Designing a minibinder against a Crassostrea gigas galectin

The surface covered by this binder was the open face of a beta sheet, with aromatic and aliphatic side chains in the middle and charged residues and loops around the rim. It belonged to a galectin from the Pacific oyster, Crassostrea gigas, and the 70-residue binder laid two helices across it. All structures and outcomes here were computed, so they are plausible predictions that no experiment has checked.

Target sequence: MKKLRKPAVEWLPGRLQTGSWVTLQAIPKKNWQQFVINFVCDGKESGDIAFHFNVRKSDRQVFRNSCQNGVWGQEERETPFFPFDSGHASEIVFFVNNDKFMTFVNGQSFIEFKHRLPLERITHLFMDGDCNFYEPEIFV

Starting binder: MPHQKLNEAQLREDLEVLRGALRRLRRAIRRNEAAGATPGDPAYASHLRTRARFERMLATYEGRYAEVRA

Here is the predicted structure of the unmutated complex.
């Protein structure tokens, strides 16, 4: 798998639909504080964010939200376990269900995020922060 | 609708979608093999790894479903 230069932008090869998934490998750096994975809309660098997935070390929480027309929605941060650690690969799967994203970390069910914006608006992933990212596997 | 019944129904639907995704992936693998793909082919190797990953995910999720029904 190819390591990505950050900020990383990875275009979807088609529209996400029920049964689609995105798998990526993330390795937090030594002394990391946070990293982010955004599902971004409309082919824009600063477009609406359908699903913001922000991992914060000090909080030991993943903050999830959406951003539409520059306005953040309701933040969700309930985090059942916190598997992210420096130098350790986390395999993160974002699986698209009818009404929500389901996520898995290293094969374990993690958090869910109900769809707030239409899936068909999502055009690319944006990845940044104190983490090494590798080219995602995308199945639409 | 009772709360327990709703949660069970949602987990059952989630599980069916995961199973459907695995079926689609298995079909893609079979198409690769029919076309002569070998483990040296990067796309085919990637599909094989993903199948193994999904089989593990499915097992984990089936465990969650069994616990809800217990």

At the outset, the binder's first helix set Val17, Leu18, Ala21 and Leu25 against the target's Phe95 and Trp21, while its Asp14 formed a salt bridge with target Lys100. On the second helix, Phe54, Met57 and Tyr61 covered a strip of the target running from Trp21 to Phe104, and Arg53 paired with target Glu91 and Glu137. Each round applied one or more swaps to the working design, meaning the best binder up to that point, and was judged against it.

The first round tried T60Y, which scored below the starting design. On the binder's second helix, Thr60 had only grazed target Gly107, and the tyrosine just brushed target Ser109. The large ring found no real packing partner, although such faint contacts do not explain the drop. Threonine stayed.

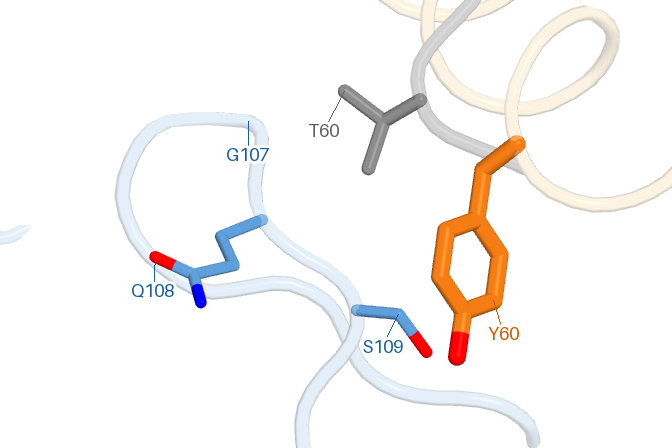
T60Y near target Gly107, Gln108 and Ser109, with the old side chain gray, the new one orange and target residues blue. In every panel, a dashed line is a polar contact in that particular model; the description keeps to bonds found in a majority of the models.

A43E/M57I was favored by the calculation and became the working design. Both positions lie on the second helix. Neither alanine nor glutamate at 43 held a steady target contact, and Ile57 packed against target Val93 and Phe104 just as methionine had. Elsewhere, binder Arg49 gained a salt bridge to target Glu137. That pairing may have helped, but neither swap could be credited alone.

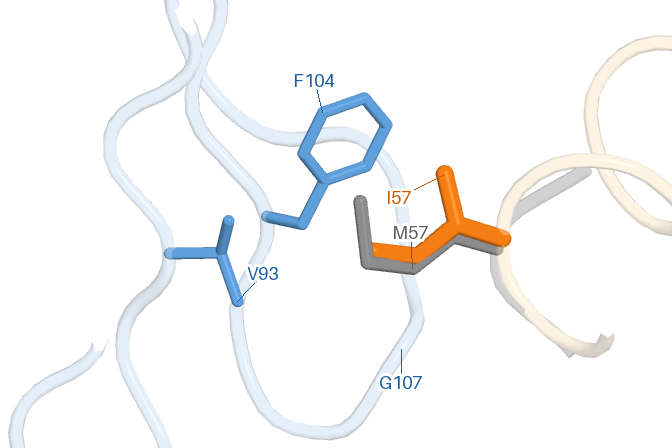
M57I beside target Val93, Phe104 and Gly107.

Round three, L25V/I57M/Y61H, gave a far better predicted binder and was carried forward. The pose shifted. On the first helix, Val25 kept leucine's contact with target Trp21 but gave up Phe139. The restored Met57 lay against target Phe95, Phe104 and Gly107, having left Val93, and His61 retained Phe104 while releasing Met102. Binder Glu13 also took over the salt bridge to target Lys100 from Asp14. Smaller residues at 25 and 61, with a flexible one at 57, may have let the helices settle differently, but the gain belonged to the set.

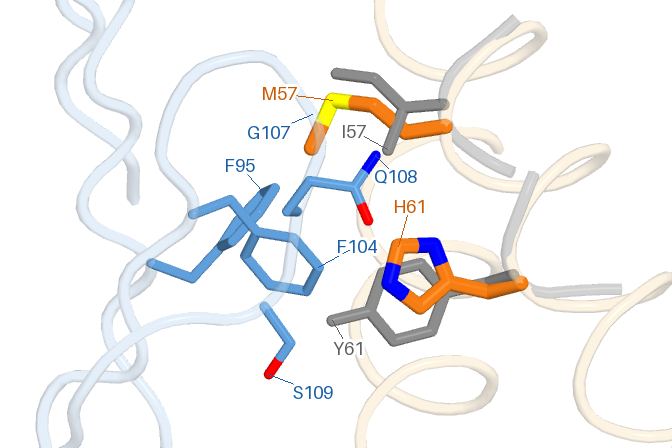
Y61H and I57M with target Phe95, Phe104 and Gly107 to Ser109, the old binder laid onto the new pose.

D14T came next and scored above the working design, which it replaced. In the shifted pose, Asp14 on the first helix had been pressed against target Phe104 while hydrogen bonding to Ser109. Threonine kept the packing and lost the bond. A carboxylate is costly to strip of water beside an aromatic ring, so a neutral side chain probably suited the spot better. The binder's N-terminal loop also picked up contacts with target Phe81 and Gln108.

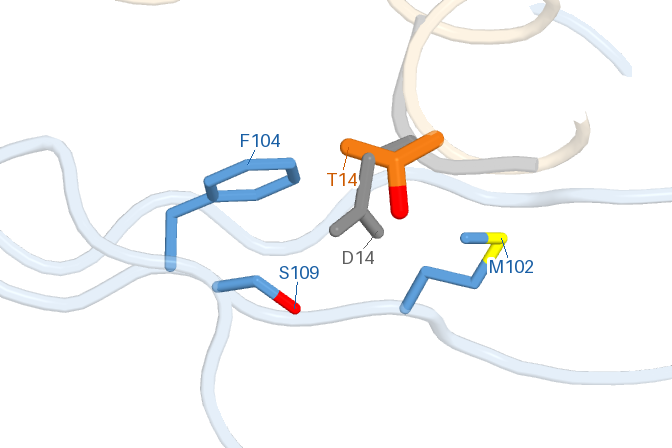
D14T among target Met102, Phe104 and Ser109.

The calculation strongly disfavored E13R/R49K/F54V. Binder Glu13 had paired with target Lys100 and packed on Met102, whereas arginine, carrying the same charge as that lysine, made no lasting contact. Lys49 preserved the salt bridge to target Glu137. In the middle of the second helix, Phe54 had covered target Trp21, Val93 and Phe95, and the much shorter valine engaged none of them. The lost charge pair and the lost central packing were both plausible causes, and the variant was dropped.

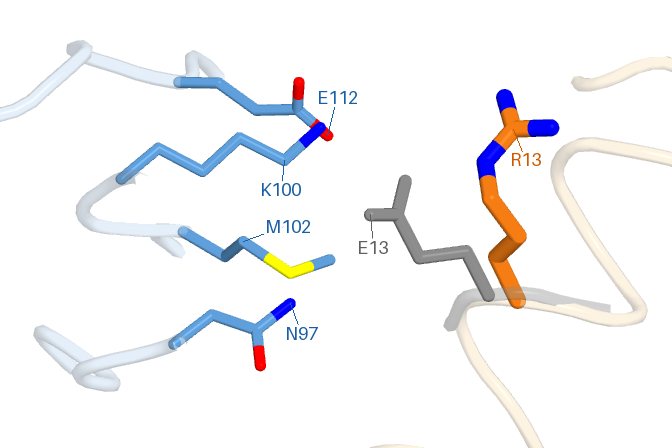
E13R near target Asn97, Lys100, Met102 and Glu112.

In round six, H3Y/T50S scored about level with the working design and was not kept. Tyr3, in the binder's N-terminal loop, rested on target Gln108 as histidine had. On the second helix, serine lacked the methyl group of Thr50 and made only glancing contact with target Trp21. Binder Gln4 lost its hydrogen bonds to target Ser109 and Phe110 with no evident net cost.

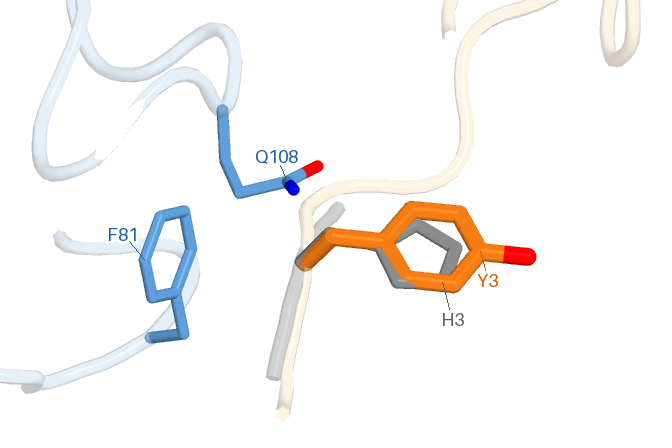
H3Y beside target Phe81 and Gln108.

Putting tyrosine back with H61Y left predicted binding essentially unchanged, so histidine stayed. Both rings packed on target Phe104. The longer tyrosine also hydrogen bonded to target Gln108 and the backbone of Ser109, but binder Gln4 lost its bonds to that serine, so the changes may have cancelled. This suggested that histidine alone had not driven the large gain in round three.

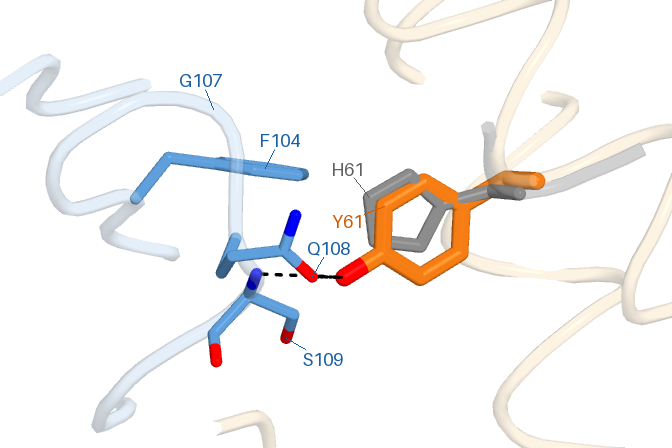
H61Y with target Phe104, Gly107, Gln108 and Ser109.

A28G/S46T was neither favored nor disfavored, and the working design stood. Ala28, on the binder's first helix, had scarcely reached target Phe139, and glycine had no steady contact. On the second helix, Thr46 exchanged serine's hydrogen bond to target Glu137 for packing on Glu137 and Phe139. This edge of the site appeared to accept either kind of interaction.

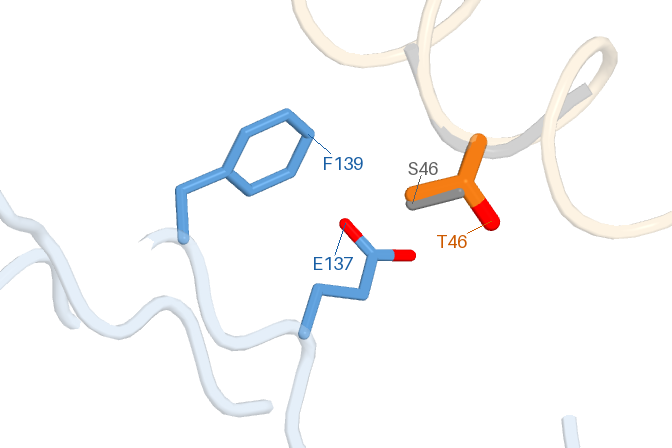
S46T next to target Glu137 and Phe139.

Round nine, P2L/E13R/L18R, scored far below the working design and was discarded. The variant could not be placed on the target with confidence, so only the old contacts offered clues. Binder Pro2 had rested on target Phe81, Glu13 had paired with Lys100, and Leu18 had packed on Phe95 and Phe104. An arginine at 18 would bring charge onto those rings, and one at 13 would again face a lysine. Either could have been damaging, as could the loss of proline.

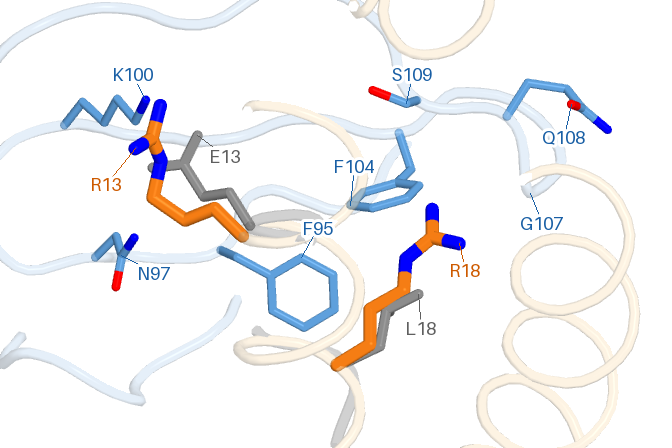
L18R and E13R, laid onto the earlier design's pose, with target Phe95, Asn97, Lys100, Phe104 and Gly107 to Ser109.

With A28D, the predicted binder was no better and no poorer, and alanine was retained. Aspartate only skimmed target Phe139, as alanine had. Position 28 seemed to lie far enough out on the rim for a charge to stay in water and matter little.

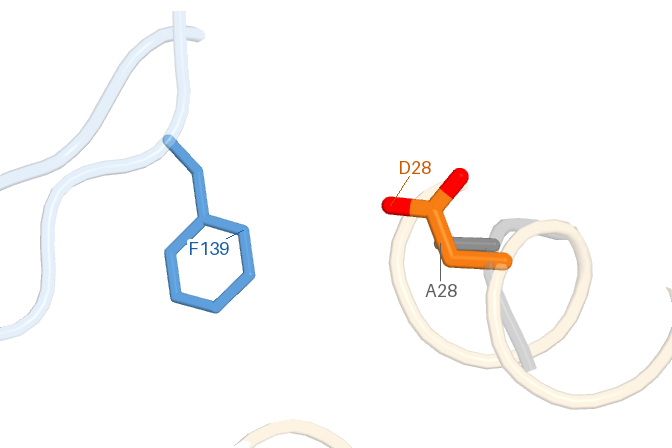
A28D near target Phe139.

E13D/F54Y produced a poorer predicted binder and was set aside. Asp13 kept the negative charge but, one methylene shorter, held neither target Lys100 nor Met102. Binder Tyr54 still packed on target Trp21 and Phe95 and added a hydrogen bond to the tryptophan, but it lost Val93. Too short a reach at 13, or a hydroxyl in a hydrophobic spot at 54, could account for the decline.

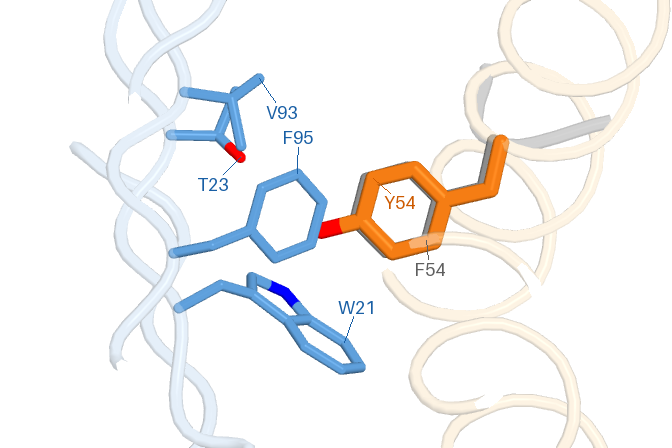
F54Y over target Trp21, Thr23, Val93 and Phe95.

Round twelve introduced V17L/H47L, which scored much the same as the working design and was not adopted. Leu17, on the first helix, kept valine's packing on target Phe95 and Met102 and extended to Phe104. Leu47, on the second, was as marginal to target Phe139 as histidine had been. There was apparently room for a larger aliphatic residue at 17, with no clear reward for filling it.

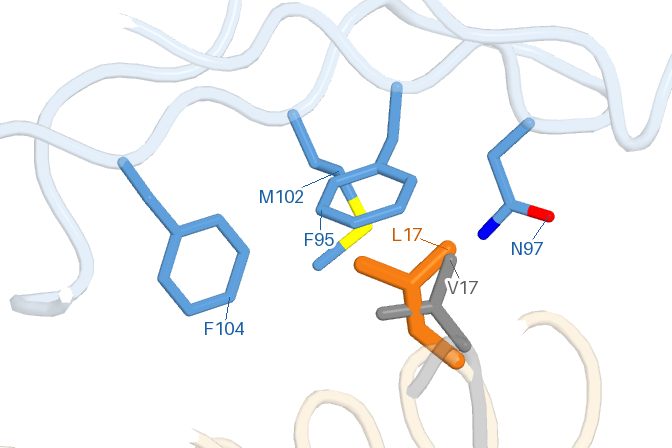
V17L among target Phe95, Asn97, Met102 and Phe104.

The calculation showed no real preference between S46R/H61Y and the working design, which remained in place. Binder Arg46 lay against target Glu137 without forming a salt bridge, and serine's hydrogen bond was gone. Tyr61 again packed on target Phe104 and bonded to the Ser109 backbone while binder Gln4 let go of that residue, repeating the earlier trade.

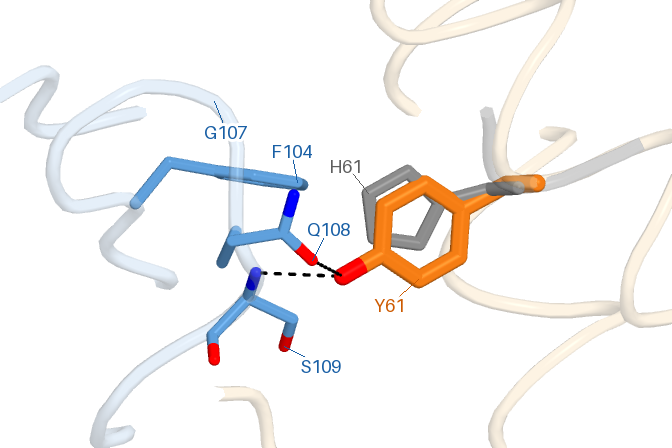
H61Y beside target Phe104 and Gly107 to Ser109.

F54L/M57L made a much poorer predicted binder and was rejected, even though both side chains stayed hydrophobic. Leu54 kept target Trp21 and Phe95 but lost Val93, while Leu57 kept target Phe104 and Gly107 but lost Phe95. The binder's Gln4 also slipped off target Phe81. A broad ring and a long unbranched chain probably covered the sheet more completely than the leucines could, although the two swaps were not separated.

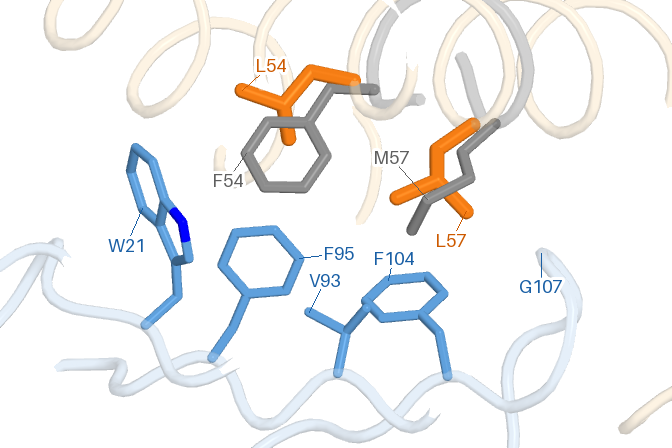
M57L and F54L against target Trp21, Val93, Phe95, Phe104 and Gly107.

In round fifteen, L18V scored on a par with the working design, and leucine was kept. The shorter side chain on the first helix held target Phe104 but no longer reached Phe95, so a smaller hydrophobic residue seemed sufficient. Binder Phe54 also lost target Val93, as it had with A28D, which suggested that this contact alone did not explain the poor results of variants at 54.

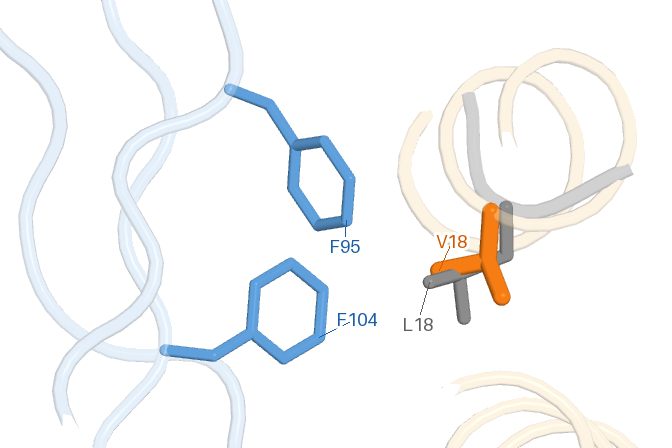
L18V beside target Phe95 and Phe104.

T14I/R24K left the prediction about where it was and was not carried forward. On the first helix, Ile14 packed on target Phe104 as threonine had, consistent with that position needing no hydroxyl. Lys24 kept arginine's packing on target Trp21 and Phe139, and hydrogen bonded to the backbone of Gly19 instead of lying against it. Either long basic side chain appeared to serve.

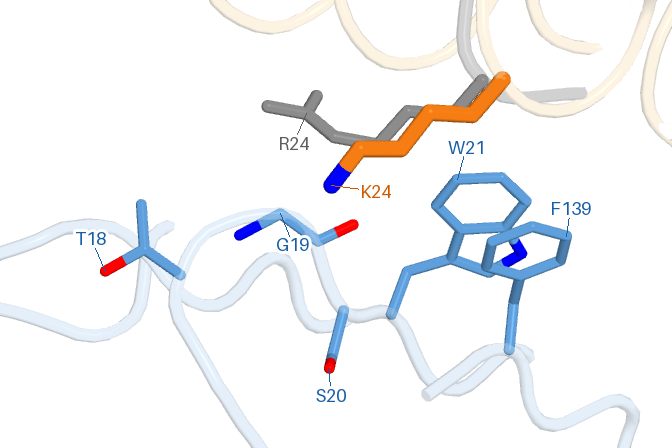
R24K with target Thr18, Gly19, Ser20, Trp21 and Phe139.

The best design overall was therefore the one from round four, a far better predicted binder than the start, with a confidently modelled interface. It carried D14T/L25V/A43E/Y61H, with position 57 back at methionine.

Final binder: MPHQKLNEAQLRETLEVLRGALRRVRRAIRRNEAAGATPGDPEYASHLRTRARFERMLATHEGRYAEVRA

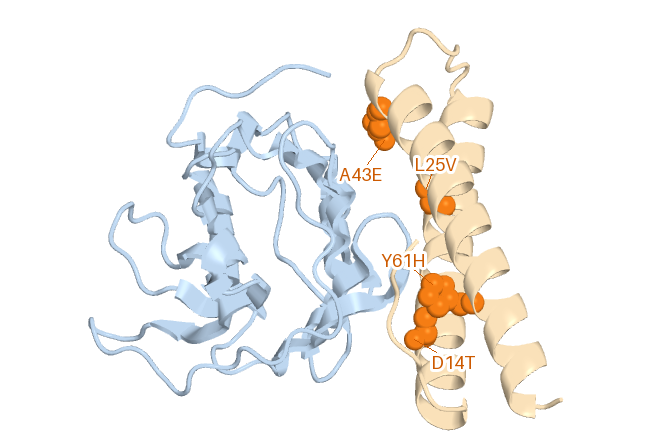
The final complex, with the target pale blue, the binder pale orange and side chains that differ from the start as orange spheres.

For this target, the predictions favor close hydrophobic coverage of Trp21, Val93, Phe95, Met102 and Phe104. The binder supplied it with Phe54 and Met57 at the center, aliphatic residues at 17, 18 and 25, a small alanine at 21, and histidine or tyrosine at 61. Beside target Phe104, they favor an uncharged residue at binder position 14, either threonine or isoleucine.

Around that patch, they favor complementary charges with enough reach: binder Glu13 for target Lys100, and basic residues at 49 and 53 for target Glu137 and Glu91. Binder positions 3, 24, 28, 46, 47 and 50 tolerated the swaps tried, and extra contacts there brought no clear gain. The calculations argue against aspartate at 14 and tyrosine at 60. They also disfavored every variant that replaced Glu13 or Phe54, put arginine at 18 or put leucine at 57, though those swaps always came with others and their individual costs remain uncertain.